The target is a nucleic acid-binding protein from Thermococcus.

Target sequence: MTSLFLDSNVIIEFAKDNPRAVELLEHIFKHSFTAFVNGIVYSEVFFIFIKAKTGKSYWELKKNKSLVKETAEEFLKSLFPMLSIPNFLEVTSEIILLSIEVSRKYGLLPNDALILATCKFYGIKYLVSLDDDFKEACKKEGIVLIDSVEKLKEELTERGIPAKGDKKT

Starting minibinder sequence: KKSREERKKALRKIVAAFYYEKYGPDAGSYFADDDMDPDFLFKAARFILLSYPDIFADYDDDDLFD

Modelled complex:
Amino acid sequence: MTSLFLDSNVIIEFAKDNPRAVELLEHIFKHSFTAFVNGIVYSEVFFIFIKAKTGKSYWELKKNKSLVKETAEEFLKSLFPMLSIPNFLEVTSEIILLSIEVSRKYGLLPNDALILATCKFYGIKYLVSLDDDFKEACKKEGIVLIDSVEKLKEELTERGIPAKGDKKT
Amino acid sequence: KKSREERKKALRKIVAAFYYEKYGPDAGSYFADDDMDPDFLFKAARFILLSYPDIFADYDDDDLFD
């Protein structure tokens, strides 16, 4: 079973009905992949959802807990399942130490560095993102950046990855 | 020939069952009520059925999706 890590960007673009993101996630969930996210992805997706729903700045949101409560309920009942259908990976102290080296090597901002470091730590070869900022770091670290169904199909063809699965008890 | 409301009710049960099986009874109860966003309900249920065929091996999903 091939493991894929889903970046916040692809989930956000799915929520915006971007057809590239929709097709890519559908293809991933249809085939024999194991998809992963972590707490960094959760935090980014949730915060972007709050900002999109409220139009408020970080400071305004800190002053308005009732608005955050309302938006959290909306999130749970809409986009949150897209994060819980994949598998959650932990952000460990080892991942934090890897992430500062990633930032030092490639200039990735903290959350992107933590995402790449999570892939490195767990041996996940595939990062799913429409964000070109990962491109150089992924290439240098031997991680394949998947930004389209075409790119994913190229990897499937070389590896012969089947659709999910036989119904067995 | 299922109505839209019958389909939504069935899809909510799919979402609740997924959370129950994967995350336990407390998480399953988060989705027991009729308040999930309909657009995301259909999308989430489809992805659940695609991703977890073993949980839903005997489930009849005929006419749940357009």
């Amino acid at each position: 079973m091939t493991s894929l890590f889903l970046d916040s960007n692809v989930i956000i673009e799915f929520a915006k009905d971007n057809p590239r993101a929709v097709e890519l996630l559908e293809h991933i969930f249809k085939h024999s992949f194991t998809a992963f996210v972590n707490g960094i992805v959760y935090s980014e997706v949730f915060f972007i959802f709050i900002k999109a729903k409220t139009g408020k700045s970080y400071w305004e949101l800190k002053k308005n807990k009732s608005l955050v409560k309302e938006t959290a309920e909306e999130f749970l009942k809409s986009l949150f399942p897209m994060l819980s259908i994949p598998n959650f990976l932990e952000v460990t102290s080892e991942i934090i130490l890897l992430s500062i080296e990633v930032s030092r090597k490639y200039g990735l901002l903290p959350n992107d560095a933590l995402i790449l470091a999570t892939c490195k730590f767990y041996g996940i070869k595939y990062l799913v993102s429409l964000d070109d900022d990962f491109k150089e770091a992924c290439k240098k670290e031997g991680i394949v950046l998947i930004d389209s169904v075409e790119k994913l199909k190229e990897e499937l063809t070389e590896r012969g990855i089947p659709a999910k699965g036989d119904k067995k008890t | 020939k299922k109505s839209r409301e019958e389909r939504k009710k069935a899809l909510r049960k799919i979402v609740a069952a997924f959370y129950y099986e994967k995350y336990g009874p407390d998480a399953g109860s988060y989705f027991a009520d009729d308040d999930m966003d309909p657009d995301f309900l259909f999308k989430a249920a489809r992805f659940i059925l695609l991703s977890y065929p073993d949980i839903f091996a005997d489930y009849d999903d005929d006419d749940l999706f357009d």

All structures and changes in binding described here are computed predictions, not measurements.

## Candidate 1

How does Tyr23→Glu/Phe47→Val/Ser51→Met in the binder alter its interaction with the target?

The predicted interaction is greatly diminished, so the starting design remains the reference. There, binder Phe47 lies against target Phe14, Leu25, Glu26, Phe29 and Met82, Tyr23 hydrogen-bonds to the target's Ser84 backbone, and Ser51 only grazes the surface. The candidate has no reliable bound pose, plausibly because it sheds so much aromatic surface.

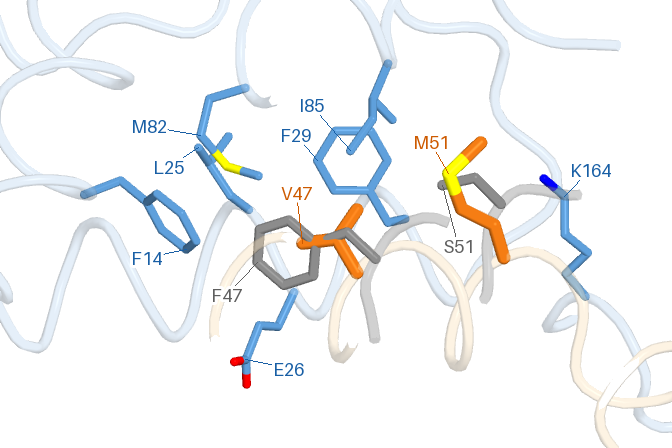
Phe47→Val/Ser51→Met near target Phe14, Phe29 and Ile85, with old side chains gray, new ones orange and target residues blue. Each close-up shows one of several predicted models, with close polar atoms joined by dashes; the description keeps to bonds found in a majority of the models.

## Candidate 2

Were the binder to carry Asp37→Asn/Asp54→Gln, how would it fare?

Likely worse than the reference. Binder loop residue 37 keeps its backbone hydrogen bond to target Lys77 but stops touching Ser78, while binder residue 54 makes no lasting contact in either form. These small changes do not clearly explain the decline.

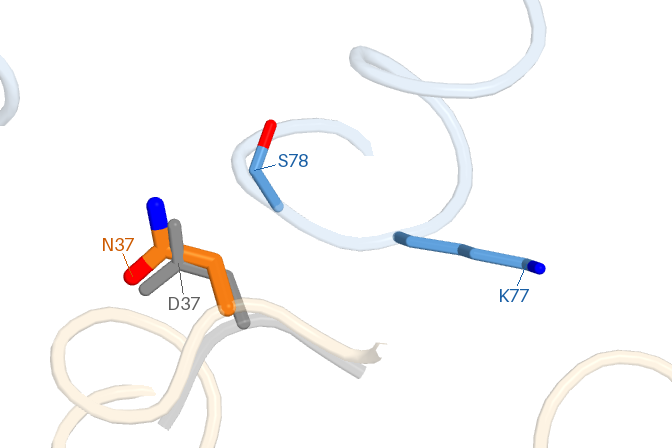
Asp37→Asn beside target Lys77 and Ser78.

## Candidate 3

True or false: Phe18→Gln/Ile48→Val strengthens binding.

False; predicted binding gets much weaker. In the reference, Phe18 in helix 1 and Ile48 in helix 3 converge on target Ile85. The candidate cannot be placed with confidence, perhaps because polar glutamine and shorter valine cover that hydrophobic side chain poorly.

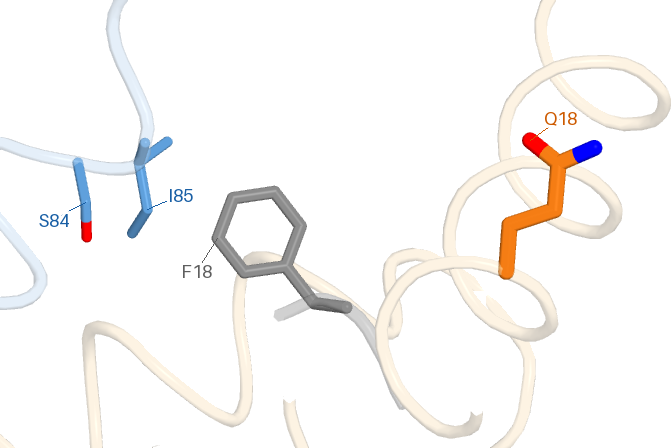
Phe18→Gln, overlaid on the reference pose, with target Ser84 and Ile85.

## Candidate 4

Would ordering Tyr19→Phe/Asp39→Lys/Lys43→Tyr give a better binder?

Yes, a better binder is predicted, and it becomes the reference. Binder Phe19 gives up a hydrogen bond to target Ser84 but adds packing against Pro81. In helix 3, Lys39 replaces an unengaged aspartate, takes over Lys43's salt bridge to target Asp17 and hydrogen-bonds to the target's Ala15 backbone. Binder Tyr43 rests on target Phe14 and Val22. Moving the charge seems to allow an aromatic ring without sacrificing the ion pair, though no single mutation can be credited.

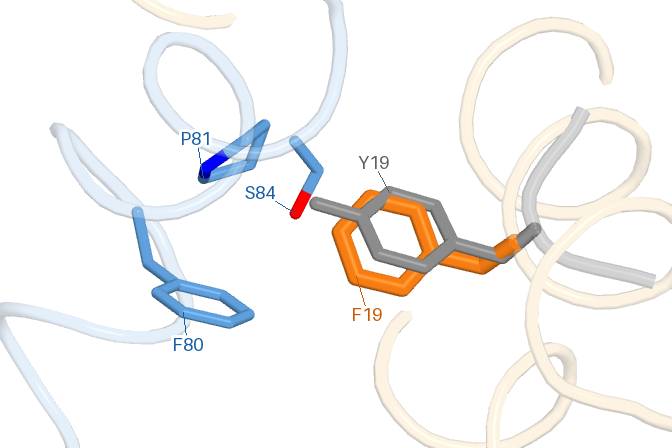
Tyr19→Phe with target Phe80, Pro81 and Ser84.

## Candidate 5

If we introduce Lys22→Leu/Phe47→Val, should we expect the binder to improve?

No, expect a steep decline. Leucine cannot reproduce binder Lys22's hydrogen bonds to the target backbone at Ser84 and Pro86, and valine is probably too short to fill the patch around target Phe14 and Phe29. No dependable pose emerges.

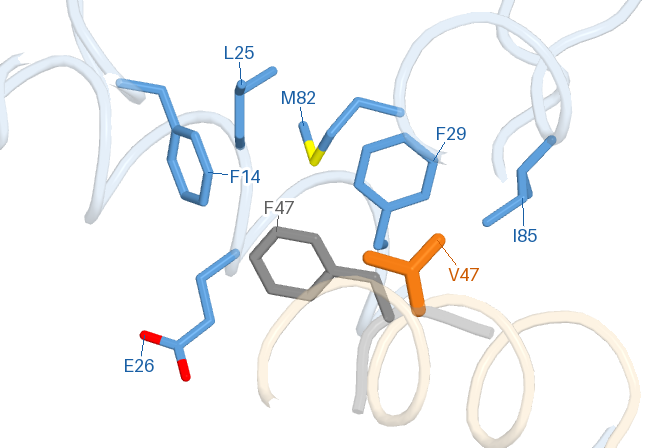
Phe47→Val among target Phe14, Leu25, Phe29 and Met82.

## Candidate 6

Is binding preserved, improved or reduced following Ile48→Leu/Leu50→Arg?

It is predicted to be sharply reduced. In the reference's helix 3, Ile48 touches target Ile85 and Leu50 touches target Lys30. Arginine may be repelled by that lysine, and leucine's different branching may spoil the fit, but the candidate's placement is too uncertain to tell.

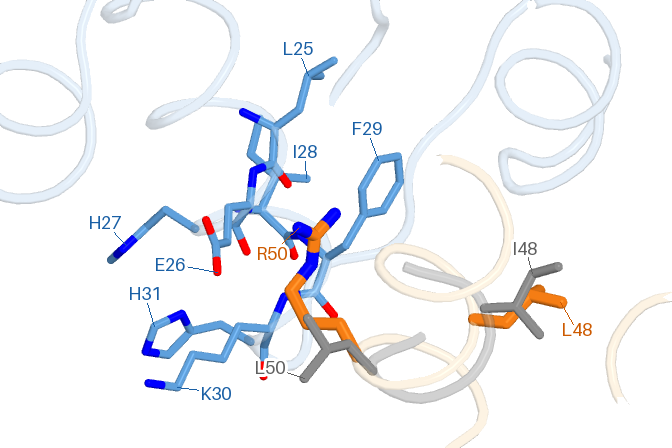
Ile48→Leu/Leu50→Arg, overlaid on the reference pose, along target Leu25 to His31.

## Candidate 7

What does Phe31→Ile/Phe47→Leu do to the interaction?

The modelled interaction is greatly diminished. Binder Phe31 in helix 2 sits on target Pro81, which isoleucine only brushes. Binder Leu47 keeps most of phenylalanine's partners but misses target Leu25, and binder Tyr43 loses target Val22. Hydrophobicity alone appears insufficient at one or both mutated positions.

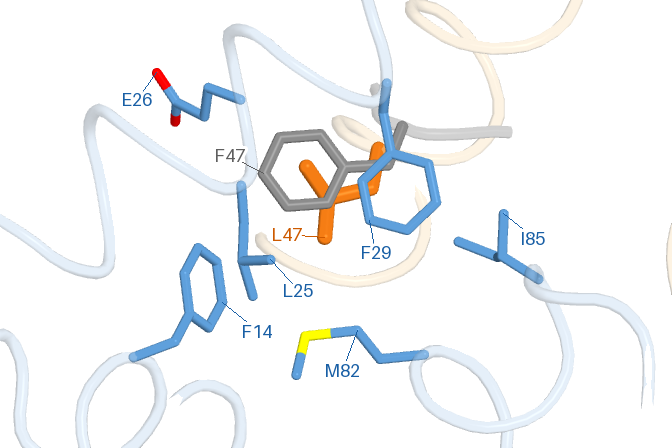
Phe47→Leu with target Phe14, Leu25, Glu26, Phe29 and Met82.

## Candidate 8

How would a binder carrying Phe18→Leu/Tyr23→His/Lys39→Leu compare with the reference?

Likely far worse. The mutations shrink binder Phe18 and Tyr23, which both lie against target Ser84, and remove the charge that pairs with target Asp17. Any of these could matter, and there is no trustworthy pose to show new contacts.

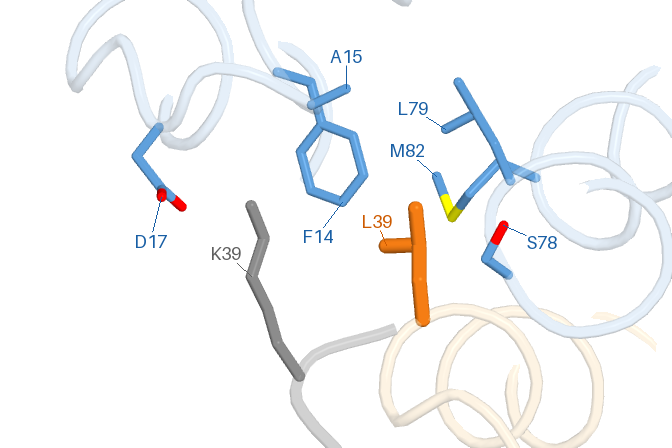
Lys39→Leu, overlaid on the reference pose, near target Phe14, Ala15 and Asp17.

## Candidate 9

True or false: Phe40→Leu/Leu50→Glu/Tyr52→Arg tightens binding.

False; computed binding is much weaker. In the reference, Phe40 in helix 3 spans target Phe14, Ala15, Ser78 and Leu79, Leu50 meets target Lys30, and loop residue Tyr52 holds target Ile85. The candidate finds no convincing pose, suggesting that any attraction between glutamate and Lys30 cannot repay the lost packing.

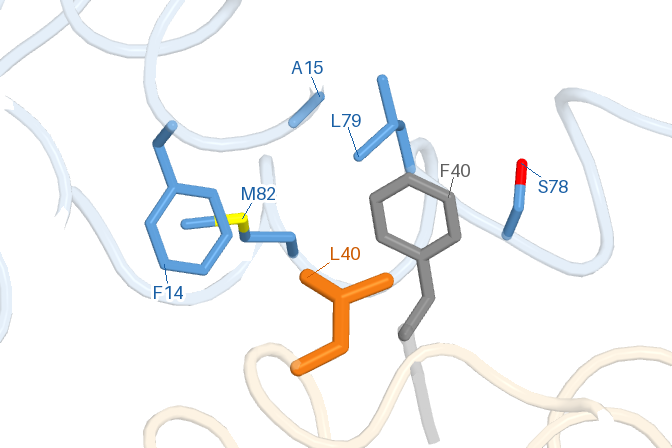
Phe40→Leu among target Phe14, Ala15, Ser78 and Leu79.

## Candidate 10

Would Phe18→Val/Phe19→Thr give us a better binder than we have now?

No, a far worse one is predicted. These neighbouring rings in binder helix 1 together cover target Phe80, Pro81, Ser84 and Ile85. Short, beta-branched replacements probably cover less and suit a helix poorly, and the bound arrangement becomes uncertain.

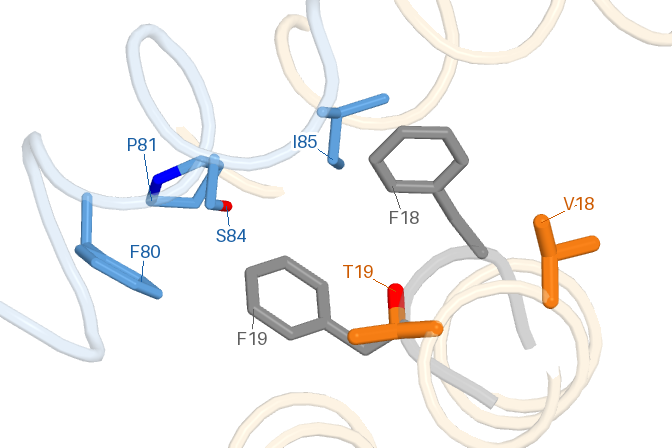
Phe18→Val/Phe19→Thr facing target Phe80, Pro81, Ser84 and Ile85.

## Candidate 11

Should we expect improvement from introducing Ala44→Ser/Leu50→Trp?

Yes, improvement is expected, and this becomes the reference. Where binder Leu50 reaches only target Lys30, tryptophan extends across Glu26 and Phe29 too. Binder Ser44, like alanine, only skims the target. Elsewhere, binder Val15 gains target Pro81, while binder Arg46 loses its salt bridge to target Glu26. The broad indole ring is a plausible source of the gain, but the mutations are not tested separately.

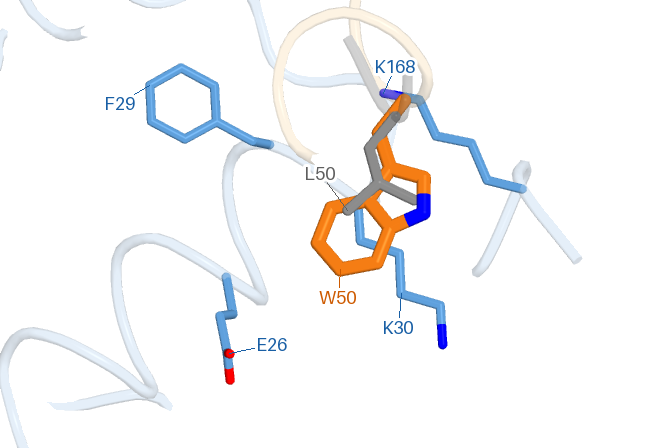
Leu50→Trp beside target Glu26, Phe29 and Lys30.

## Candidate 12

Following Phe31→Gln/Phe40→Leu, is binding preserved, improved or reduced?

Greatly reduced, according to the prediction. Binder Phe31 covers target Leu76, Lys77 and Pro81, whereas glutamine scarcely reaches Lys77. The binder shifts, and its Leu40 keeps target Leu79 but trades Phe14, Ala15 and Ser78 for target Phe49 and Glu74. One or both rings probably help fix the binder's position.

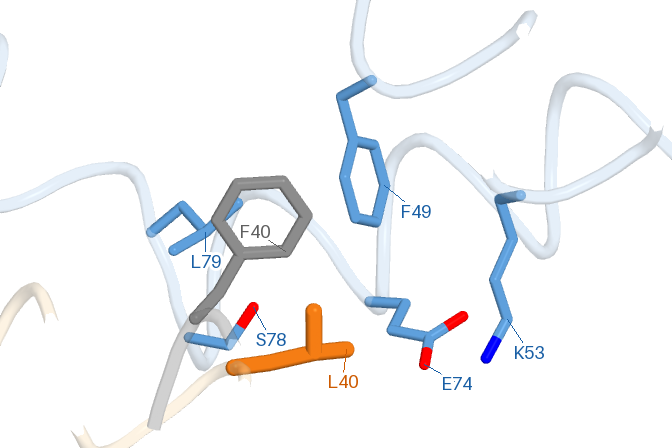
Phe40→Leu, with the reference overlaid on the new pose, near target Phe49, Glu74 and Leu79.

## Candidate 13

How does Lys1→Met/Tyr30→Leu/Phe31→Gln change the interaction?

The computed interaction is diminished. Binder residue 1 has no stable contact either way. In helix 2, Leu30 retains only a trace of tyrosine's contact with target Leu76, and Gln31 disengages. New packing of binder Lys22 on target Phe88 and binder Met36 on target Pro81 apparently fails to compensate.

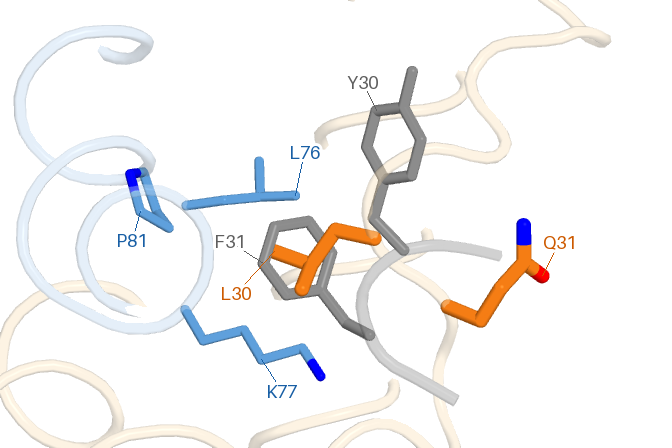
Tyr30→Leu/Phe31→Gln with target Leu76, Lys77 and Pro81.

## Candidate 14

Were the binder to carry Met36→Phe/Ala57→Lys, how would it compare?

Likely on par with the reference, which is kept. Binder loop residue 36 extends its contact from target Lys77 to Ser78 and Pro81, while binder residue 57 stays uninvolved. The contacts do not explain why the extra packing brings no benefit.

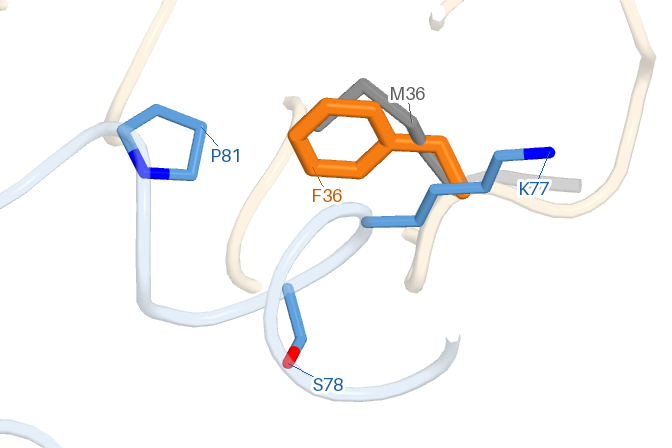
Met36→Phe beside target Lys77, Ser78 and Pro81.

## Candidate 15

True or false: Phe19→Tyr/Ser44→Leu strengthens binding.

False; binding is predicted to weaken. Binder Tyr19 regains its hydrogen bond to target Ser84, and Leu44 presses on target Pro81 and Met82. However, binder Val15 leaves Pro81 and binder Lys22 loses its bonds to the target backbone. The added bulk may nudge helix 1 out of place.

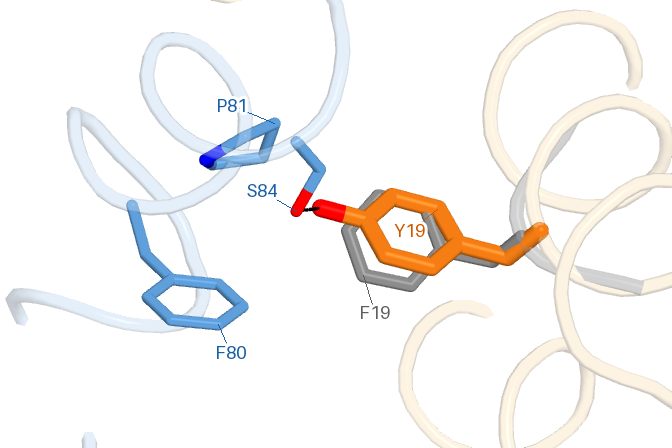
Phe19→Tyr with target Phe80, Pro81 and Ser84.

## Candidate 16

Would ordering Val15→Arg/Phe19→Ser/Lys22→Leu yield a better binder?

No, a much worse one is expected. Binder Val15 and Phe19 offer target Pro81 a nonpolar surface, while Lys22 donates hydrogen bonds to the target backbone. The mutations reverse this polarity pattern along helix 1, which may be why no credible complex results.

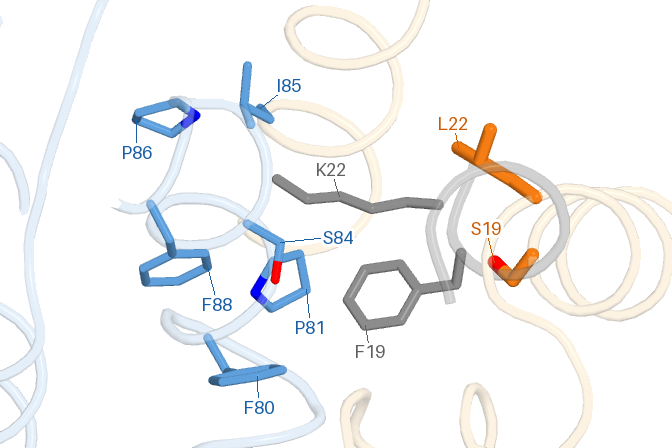
Phe19→Ser/Lys22→Leu, overlaid on the reference pose, near target Phe80, Pro81, Ser84 and Pro86.

## Candidate 17

If we introduce Asp37→Glu/Ser44→Lys, should the binder improve?

No, expect a large decline. In the reference, Asp37 adjoins target Lys77 and Ser78, and Ser44 sits close to target Pro81, Met82 and Ile85. A long, charged lysine probably suits that nonpolar space poorly, although the pose is unresolved and glutamate may contribute.

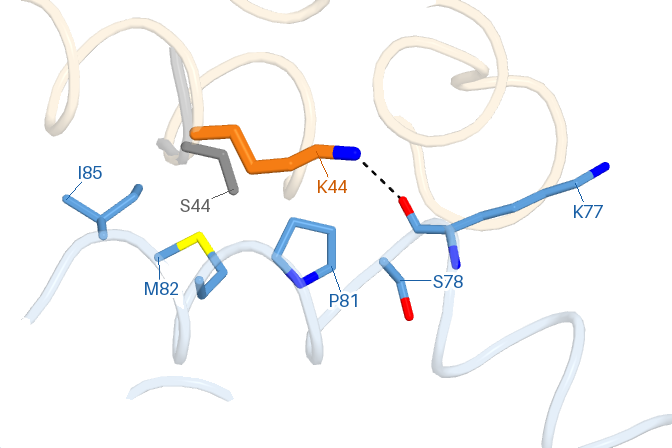
Ser44→Lys among target Ser78, Pro81, Met82 and Ile85.

## What the target wants

The best design is candidate 11, which carries Tyr19→Phe/Asp39→Lys/Lys43→Tyr/Ala44→Ser/Leu50→Trp and is predicted to bind far better than the start.

Final sequence: KKSREERKKALRKIVAAFFYEKYGPDAGSYFADDDMDPKFLFYSARFILWSYPDIFADYDDDDLFD

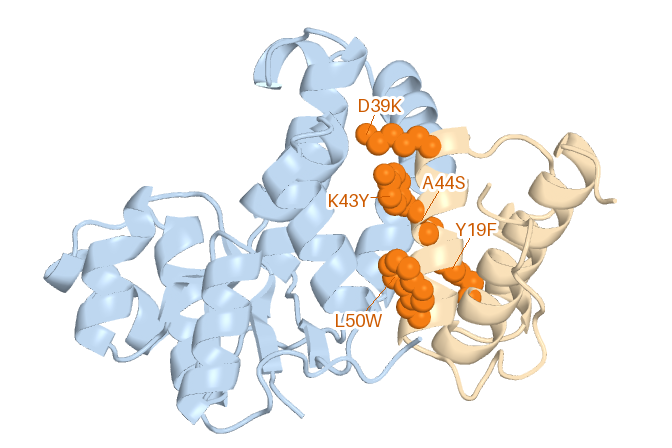
The final complex, with the target pale blue, the binder pale orange and side chains that differ from the start as orange spheres.

The predictions favor broad aromatic coverage of the target's helices. On binder helix 3, Phe40, Tyr43 and Phe47 gather around target Phe14, Trp50 covers target Glu26, Phe29 and Lys30, and Ile48 meets target Ile85. Binder Phe18, Phe19, Tyr23, Tyr30 and Phe31 line the target from Leu76 to Ile85.

The favored design also keeps well-placed polar groups: binder Lys39 opposite target Asp17, binder Lys22 at the target backbone, and binder Asp37 beside target Lys77 and Ser78. Binder position 44 appears to prefer a small side chain.

The predictions disfavor replacing interface rings with smaller or polar residues, enlarging position 44, or putting a charge at position 50. Because every candidate combines mutations, these preferences for individual positions remain inferences.